The surface that this minibinder covers on the large ribosomal subunit protein uL13, from the Patescibacteria group, is built from short helices, the loops beside them and a strand near the end of the chain. It mixes hydrophobic side chains with charged ones and with exposed backbone. All structures and binding outcomes here are computed, with the outcomes read from predicted interfaces rather than measured.

Target sequence: MIKRKKITIDASGQVVGRLASKVAMILMGKNRPDYRPHIDTGDKVEILNIKDIRFTGKKMETKEYRHHSMHPGGLKIKVAKDIMKINPEEILLHAVARMIPKNNTRPRRLLRISFKK

Starting binder sequence: DRKRILKILIRITIRAMRETDDPRIAMKLFKIAMILMALLMEEDDDDDDDDPLINFNIARNIVEEKIEESDDDNEEMREELEELEEIMLNRLQ

Folding the sequences together gives this model.
């Protein structure tokens, strides 16, 4: 089966890391019997309700107001927040990107991810 | 860093795309973001930072949503978006 399908995943209640792993496996086609390392057999992935995704404690604490102090180690993160709000799509996309091999198929694999309300 | 400035500009542009309700304005902002991403990729650029690709995916999704929400004359904009996506994919190869 080499035809690309569109796989829809509901992000509600799912933890970013686990969702990113699942998405990466689908994009790489590793769950398919016709998987080949250098051939792009991955499916399209559509993510529903990305705003309801659950973060691991680190990322949630970065957005939480439990400690409103300024820390020297947090300066780079605060600069990013000062310019743009952190959004869940970006967080998931970065997590998935870290799991996909860096080769010439990577851009097409990442662009097969889409988001719907 | 020079790359950092471009990344900030791209994020500002994407933020503006989220704030508009007009899909035509969003499309124009998307084209600006693509130019900024192309400049970022030309900078030095072995260094494989995922930001241009990730930002392109986010921006594309925003435009697509604005087109769908408008419910108006959107077929031409969808075709234009698909053409722009192919252009960017060819640059990223």
């Amino acid at each position: 089966m080499i035809k690309r399908k569109k796989i829809t995943i509901d992000a509600s209640g799912q933890v970013v890391g686990r969702l990113a792993s699942k998405v990466a496996m689908i994009l790489m086609g590793k769950n398919r019997p016709d998987y080949r390392p250098h051939i792009d057999t991955g499916d399209k992935v559509e993510i529903l309700n990305i705003k309801d995704i659950r973060f691991t404690g680190k990322k949630m604490e970065t957005k939480e107001y439990r400690h409103h102090s300024m820390h020297p180690g947090g300066l780079k993160i605060k600069v990013a927040k000062d310019i743009m709000k952190i959004n869940p799509e970006e967080i998931l996309l970065h997590a998935v990107a870290r799991m996909i091999p860096k080769n010439n198929t990577r851009p097409r694999r990442l662009l097969r991810i889409s988001f719907k309300k | 860093d020079r790359k950092r400035i471009l990344k900030i500009l791209i994020r500002i542009t994407i933020r503006a795309m989220r704030e508009t309700d007009d899909p035509r304005i969003a499309m124009k902002l998307f084209k600006i973001a693509m130019i900024l991403m192309a400049l970022l990729m030309e900078e030095d650029d072995d260094d494989d930072d995922d930001d241009p690709l990730i930002n392109f995916n986010i921006a594309r999704n925003i435009v697509e949503e604005k087109i769908e929400e408008s419910d108006d004359d959107n077929e031409e904009m969808r075709e234009e978006l698909e053409e722009l996506e192919e252009i960017m994919l060819n640059r990223l190869q």

The binder has four helices and meets the target mainly through the third. There, Ile54, Asn57 and Ile58 gather around target Leu93, Leu53 and Phe56 cover target Pro107, Leu110 and Leu111, and Asn61 reaches the strand. Arg11 in the binder's first helix pairs with target Glu90, while Leu89 and Leu92 in the fourth lie against target Pro107. Each mutant is made from the incumbent, the best design so far, and compared with it.

With Glu65Asn+Asn90Lys, predicted affinity is higher. Glu65, on the third helix, only grazes target Lys117, whereas Asn65 hydrogen-bonds to target Lys116 and the backbone of Phe115. Binder position 90 gives up a marginal contact with target Arg108, and binder Arg11 gains a hydrogen bond to the backbone of target Lys85. An amide can both donate and accept hydrogen bonds, which suits an exposed strand, so Asn65 is the likelier contributor, although the changes are not separated. This mutant becomes the incumbent.

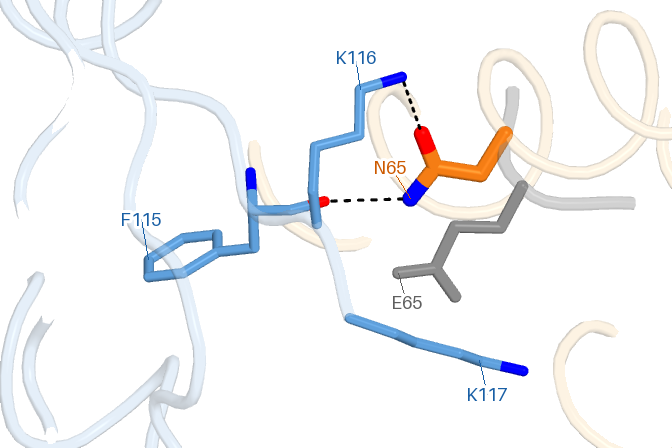
Glu65Asn beside target Phe115, Lys116 and Lys117, with the old side chain in gray, the new one in orange and target residues in blue. In every panel, a dashed line is a polar contact in that particular model; the text goes by what most predictions agree on, which may be fewer bonds.

Arg4Ser+Ile54Val leaves predicted affinity about the same. Valine is a carbon shorter than isoleucine but keeps its branched, nonpolar shape, and it still rests against target Glu90, Leu93 and His94. In the first helix, Ser4 loses only a faint contact with target Lys76. The incumbent stays.

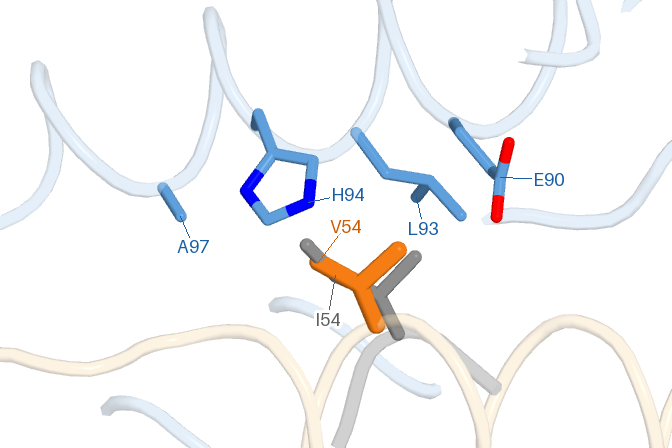
Ile54Val with target Glu90, Leu93, His94 and Ala97.

For Arg11Ala+Asn65Met, predicted affinity is lower. Arg11 forms a salt bridge with target Glu90, lies along Met84 and hydrogen-bonds to the backbone of Ile83 and Lys85; alanine reaches none of them. Met65, lacking an amide, merely brushes the target strand. Either loss could explain the decline, and a new hydrogen bond from binder Arg18 to target Asn87 does not make up for it.

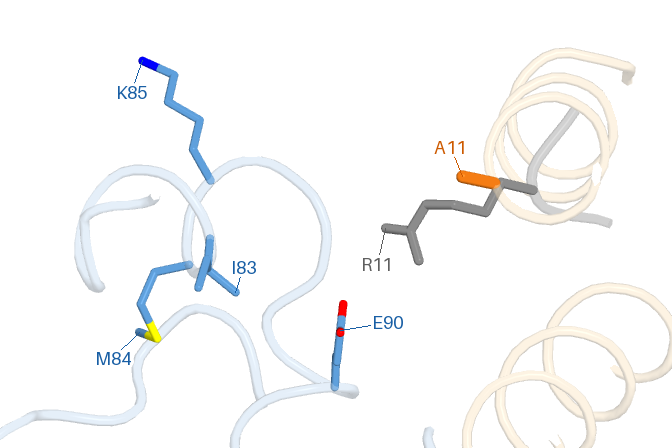
Arg11Ala with target Ile83, Met84, Lys85 and Glu90.

Leu53Val+Asn61Leu has a far lower predicted affinity. Val53 retains the contacts of leucine with target Pro107 and Leu110. Leu61, however, cannot make the hydrogen bond from Asn61 to the backbone of target Ile113, and leans on target Glu89 and Phe115 instead. The binder shifts, its first helix meeting target His68 while its Arg18 and Asp50 lose salt bridges to target Glu89 and Arg106. The missing amide may have helped hold the binder in register.

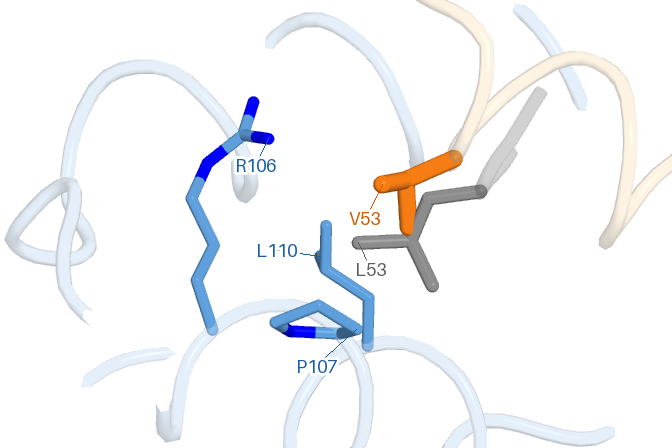
Leu53Val with target Arg106, Pro107 and Leu110.

Predicted affinity is also far lower for Arg4His+Asn61His. His4 finds target His68 and Gly74, and His61 bonds to the backbone of target Phe115 in place of Ile113. One helical turn away, binder Asn65 loses its hydrogen bonds to the strand. Polarity alone seems insufficient at position 61, where a bulky ring may disturb its neighbor, though His4 could share the blame.

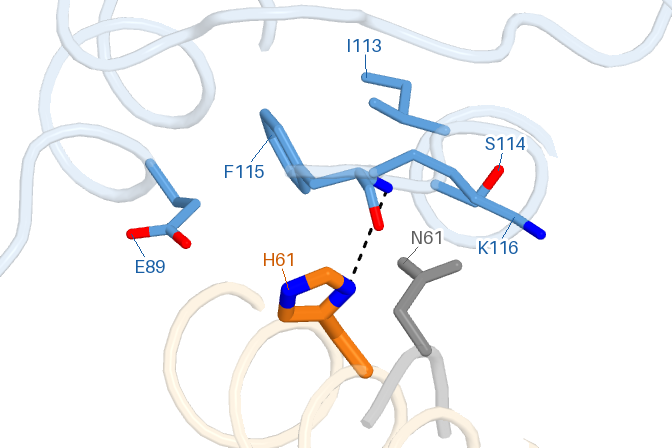
Asn61His with target Glu89, Ile113, Ser114, Phe115 and Lys116.

Asn61Gln+Glu69Met gives a lower predicted affinity. Gln61 keeps the amide and bonds to the backbone of target Ile113 and Phe115, yet binder Asn65 again loses its bonds to the strand, and the salt bridge from binder Arg18 to target Glu89 breaks. Met69 forfeits only a glancing contact with target Lys117. The extra methylene of glutamine plausibly upsets the spacing that lets positions 61 and 65 engage together.

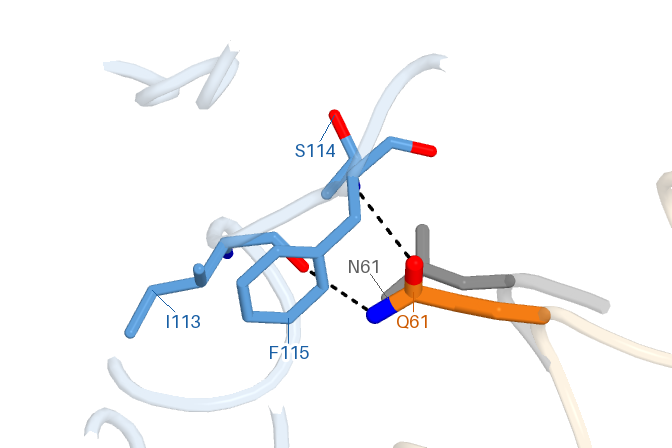
Asn61Gln with target Ile113, Ser114 and Phe115.

For Arg4Met+Asp47Pro, predicted affinity is higher. Position 4 trades a faint contact with target Lys76 for an equally faint one with Met84, and binder loop position 47 has no stable target contact before or after. Binder Asn61 moves its hydrogen bond from target Ile113 to Phe115, which it now also lies against. Proline might stiffen the loop, but the contacts do not clearly explain the gain. Both changes pass into the new incumbent.

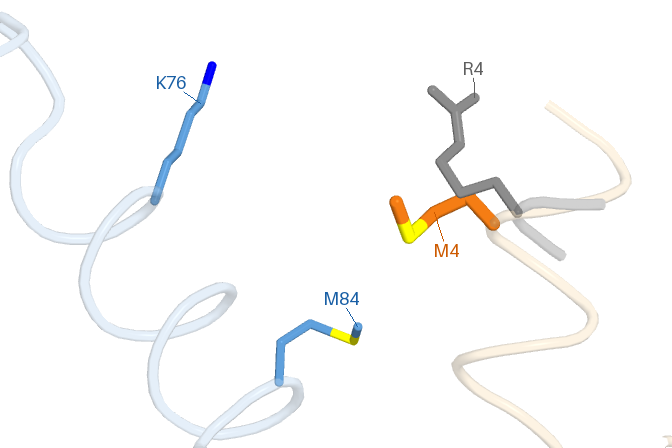
Arg4Met with target Lys76 and Met84.

The pair Ile54Met+Phe56Leu makes predicted affinity far lower. Leu56 still touches target Leu111, but Met54 keeps only target Leu93 and His94, losing Glu90. Binder Arg11 leaves the target segment from Ile83 to Lys85 and ends up near the like charge of target Lys78. A long, flexible side chain at 54 may seat the helix less well than a compact, branched one, although the loss of the aromatic ring at 56 could also matter.

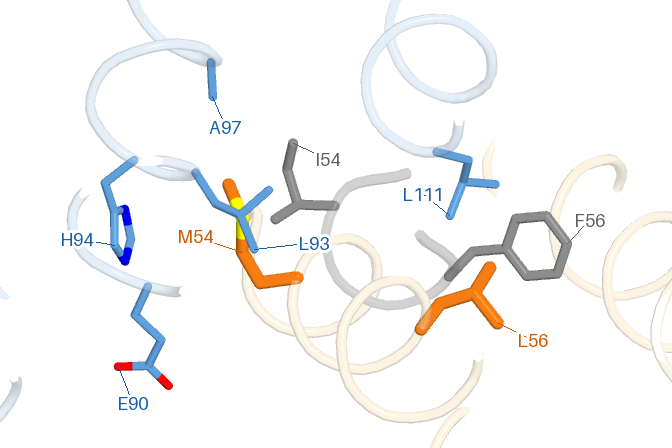
Ile54Met+Phe56Leu with target Glu90, Leu93, His94, Ala97 and Leu111.

Met4Arg+Ile87Arg leaves predicted affinity essentially unchanged. The restored Arg4 hydrogen-bonds to target Ser69, while position 87, in the fourth helix, stays out of steady contact. Methionine thus appears dispensable at position 4, which hints that Pro47 matters more to the earlier gain. The incumbent is retained.

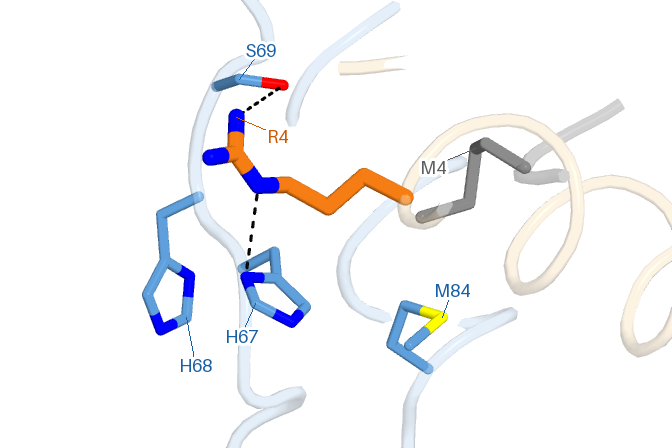
Met4Arg with target His67, His68, Ser69 and Met84.

With Ile54Arg+Gln93Met, predicted affinity is far lower. Met93, at the binder's tip, gains contact with target Pro107. Arg54 behaves much like methionine at that position: it touches target Leu93 and His94 but not Glu90, and binder Arg11 is again displaced toward target Lys78. Despite the nearby glutamate, arginine forms no salt bridge, suggesting that this site calls for a close nonpolar fit more than an opposite charge.

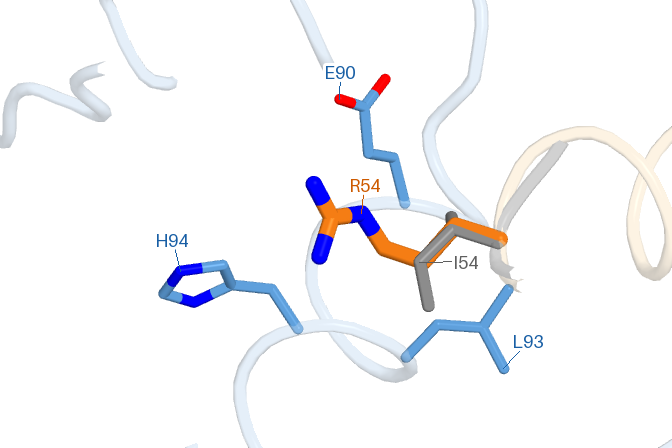
Ile54Arg with target Glu90, Leu93 and His94, the old binder laid onto the new pose.

Predicted affinity is lower for Arg11Val+Leu92Glu. Val11 touches target Ile83 but can supply neither the backbone hydrogen bonds nor the salt bridge to target Glu90, and binder Asp51 now sits close to that acidic residue. Glu92 remains against target Pro107, setting a charge beside a nonpolar ring. Both changes may cost something, and the result echoes that of the mutant carrying Ala11.

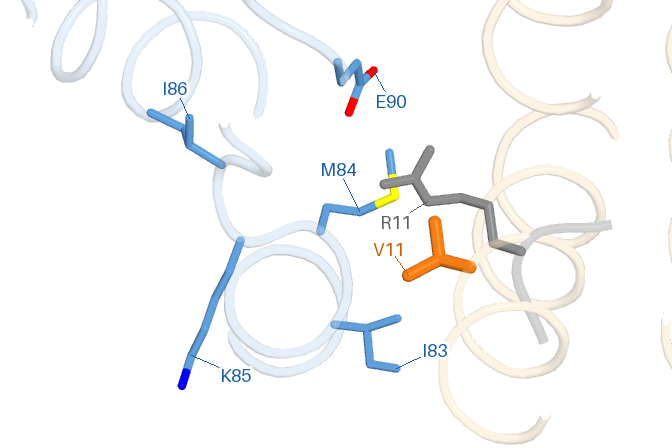
Arg11Val with target Ile83, Met84, Lys85, Ile86 and Glu90.

Ile54Arg+Glu86Arg yields a far lower predicted affinity. The complex cannot be modelled with confidence, so no new contacts can be assigned. In the incumbent, Ile54 nestles against target Leu93 and its neighbors, and Glu86 forms a salt bridge with target Arg108. The mutant presumably combines a poor fit at 54 with the reversal of a favorable charge.

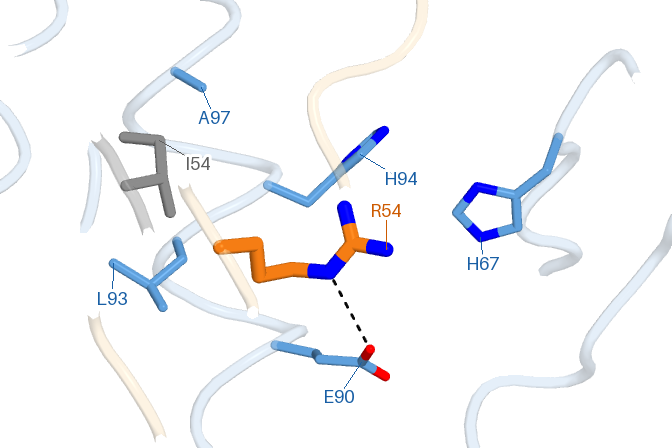
Ile54Arg with target His67, Glu90, Leu93, His94 and Ala97.

Arg24Lys+Met41Ile makes no clear difference to predicted affinity. Both positions lie in the binder's second helix, without steady target contact before or after, and each change preserves the character of the side chain. Binder Gln93 settles against target Asn104, to no evident benefit. The incumbent stands.

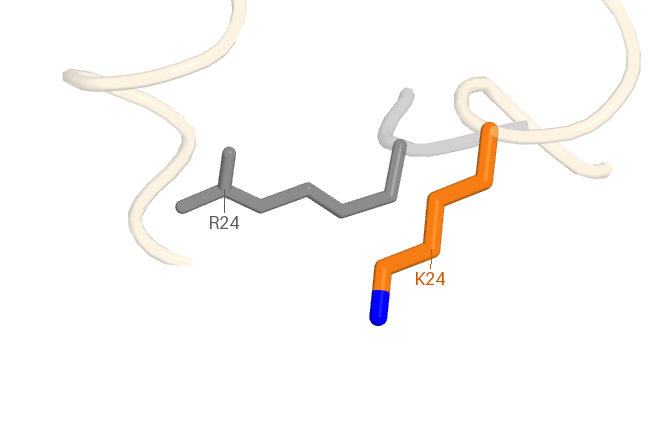
Arg24Lys, with no target residue close enough to be drawn.

Asn57Ile+Leu92Phe has a higher predicted affinity. Asn57 sits against target Leu93 and Leu111 and hydrogen-bonds to the backbone of Leu110. Ile57 gives up that bond but makes nonpolar contact with all of these leucines, taking over Leu110 from binder Leu53. Phe92 offers a broader face to target Pro107 than leucine does. Better hydrophobic matching at either site could account for the gain, and this mutant becomes the incumbent.

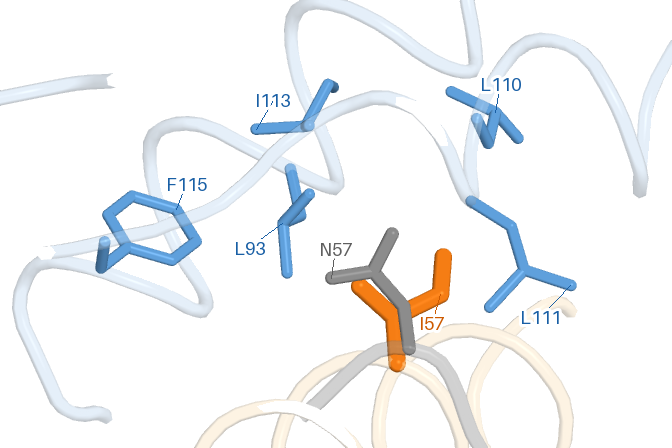
Asn57Ile with target Leu93, Leu110, Leu111, Ile113 and Phe115.

For Ile57Asn+Arg60Lys, predicted affinity is about level. Lys60 still touches target Leu111 but drops the bonds that arginine makes to the backbone of Leu111 and Ile113. The returning Asn57 bonds to the backbone of target Leu110 and Ile113, while binder Leu53 covers target Leu110 and Leu111. These exchanges may compensate for one another, so isoleucine is not the only workable residue at 57. The incumbent remains.

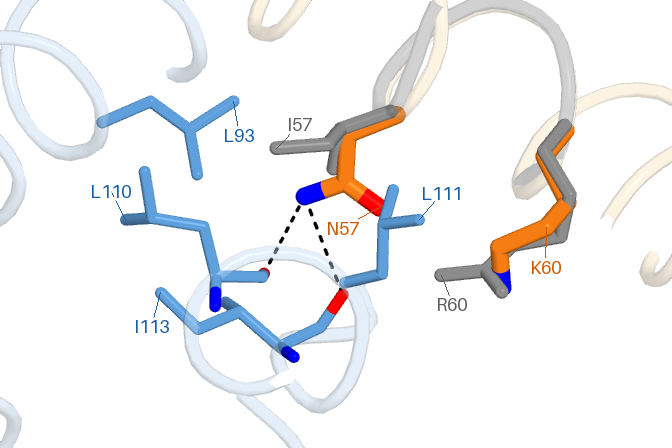
Ile57Asn+Arg60Lys with target Leu93, Leu110, Leu111 and Ile113.

With Ile12Leu+Ile57Asn, predicted affinity is lower. Leu12, in the first helix, preserves the contact with target Ile83. Asn57 exchanges nonpolar contact with target Leu110 for a bond to its backbone, this time without reaching Ile113. The comparison suggests that asparagine's value here depends on its neighbors, though a cost from Leu12 cannot be excluded.

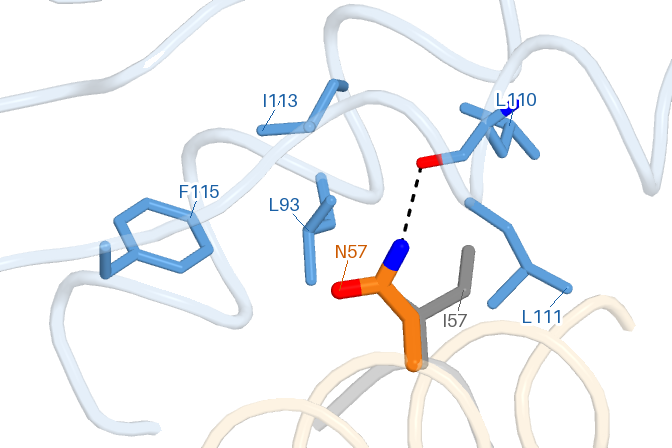
Ile57Asn with target Leu93, Leu110, Leu111, Ile113 and Phe115.

Glu68Asp+Met77Leu leaves predicted affinity much as it is. The shorter Asp68 still forms the salt bridge with target Lys116, whose flexibility probably absorbs the difference in reach. Position 77, in the fourth helix, has no steady target contact in either form. Neither change is kept.

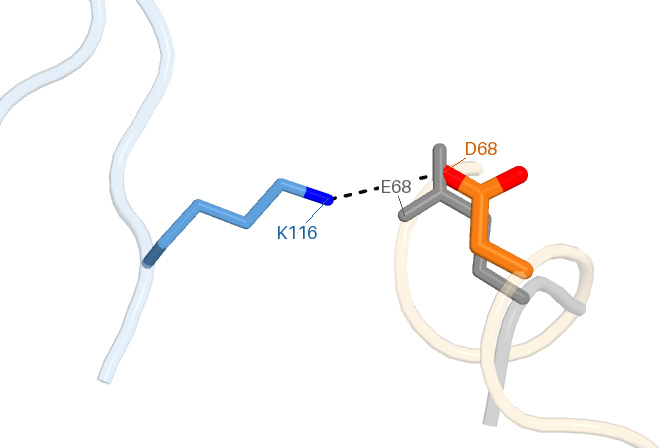
Glu68Asp with target Lys116.

Predicted affinity holds steady with Ile8Phe+Arg11Lys. Ile8 only skims target Ile83 and Met84, whereas Phe8 rests on both and on Ala80. Lys11 loses the backbone hydrogen bonds of arginine but keeps the contact with target Met84 and the salt bridge to Glu90. A long, positive side chain may be the main requirement at 11, or the added aromatic contact may offset a loss. The incumbent is unchanged.

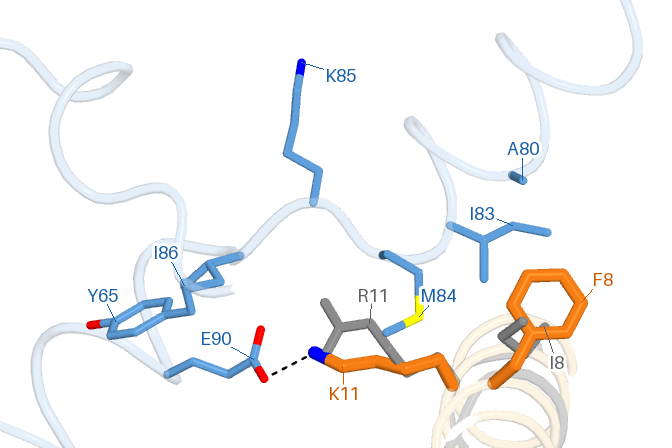
Ile8Phe+Arg11Lys with target Tyr65, Ala80, Ile83, Met84, Lys85, Ile86 and Glu90.

The best design overall carries Arg4Met+Asp47Pro+Asn57Ile+Glu65Asn+Asn90Lys+Leu92Phe. Its predicted affinity is far higher than that of the starting binder, and its interface is modelled with confidence.

Final binder sequence: DRKMILKILIRITIRAMRETDDPRIAMKLFKIAMILMALLMEEDDDPDDDDPLINFIIARNIVENKIEESDDDNEEMREELEELEEIMLKRFQ

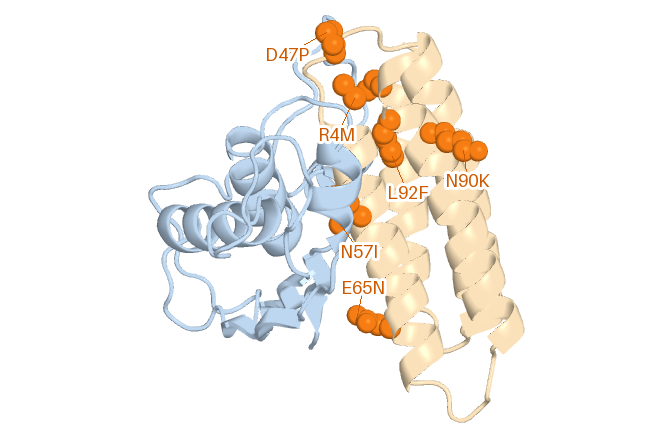
The whole final complex, with the target in pale blue, the binder in pale orange and side chains that differ from the start as orange spheres.

On this target, the predictions favor a hydrophobic center with well-spaced polar groups around it. Over target Leu93, binder position 54 suits a compact, branched residue, isoleucine or valine. Ile57 fits among target Leu93, Leu110 and Leu111, although asparagine can serve alongside Lys60, and Leu89 and Phe92 cover target Pro107. Along the target strand from Ile113 to Lys116, the favored arrangement is asparagine at binder positions 61 and 65, with an acid at 68. Binder position 11 calls for a long, positive side chain facing target Glu90, and the best design keeps Asp50 and Glu86 opposite target Arg106 and Arg108.

Since the changes come in pairs, the cautions are inferences, firmest where they recur. The predictions argue against methionine or arginine at 54, against leucine, histidine or even glutamine at 61, and against small nonpolar residues at 11. They also give no reason to prize a new peripheral contact when it comes at the expense of these anchors.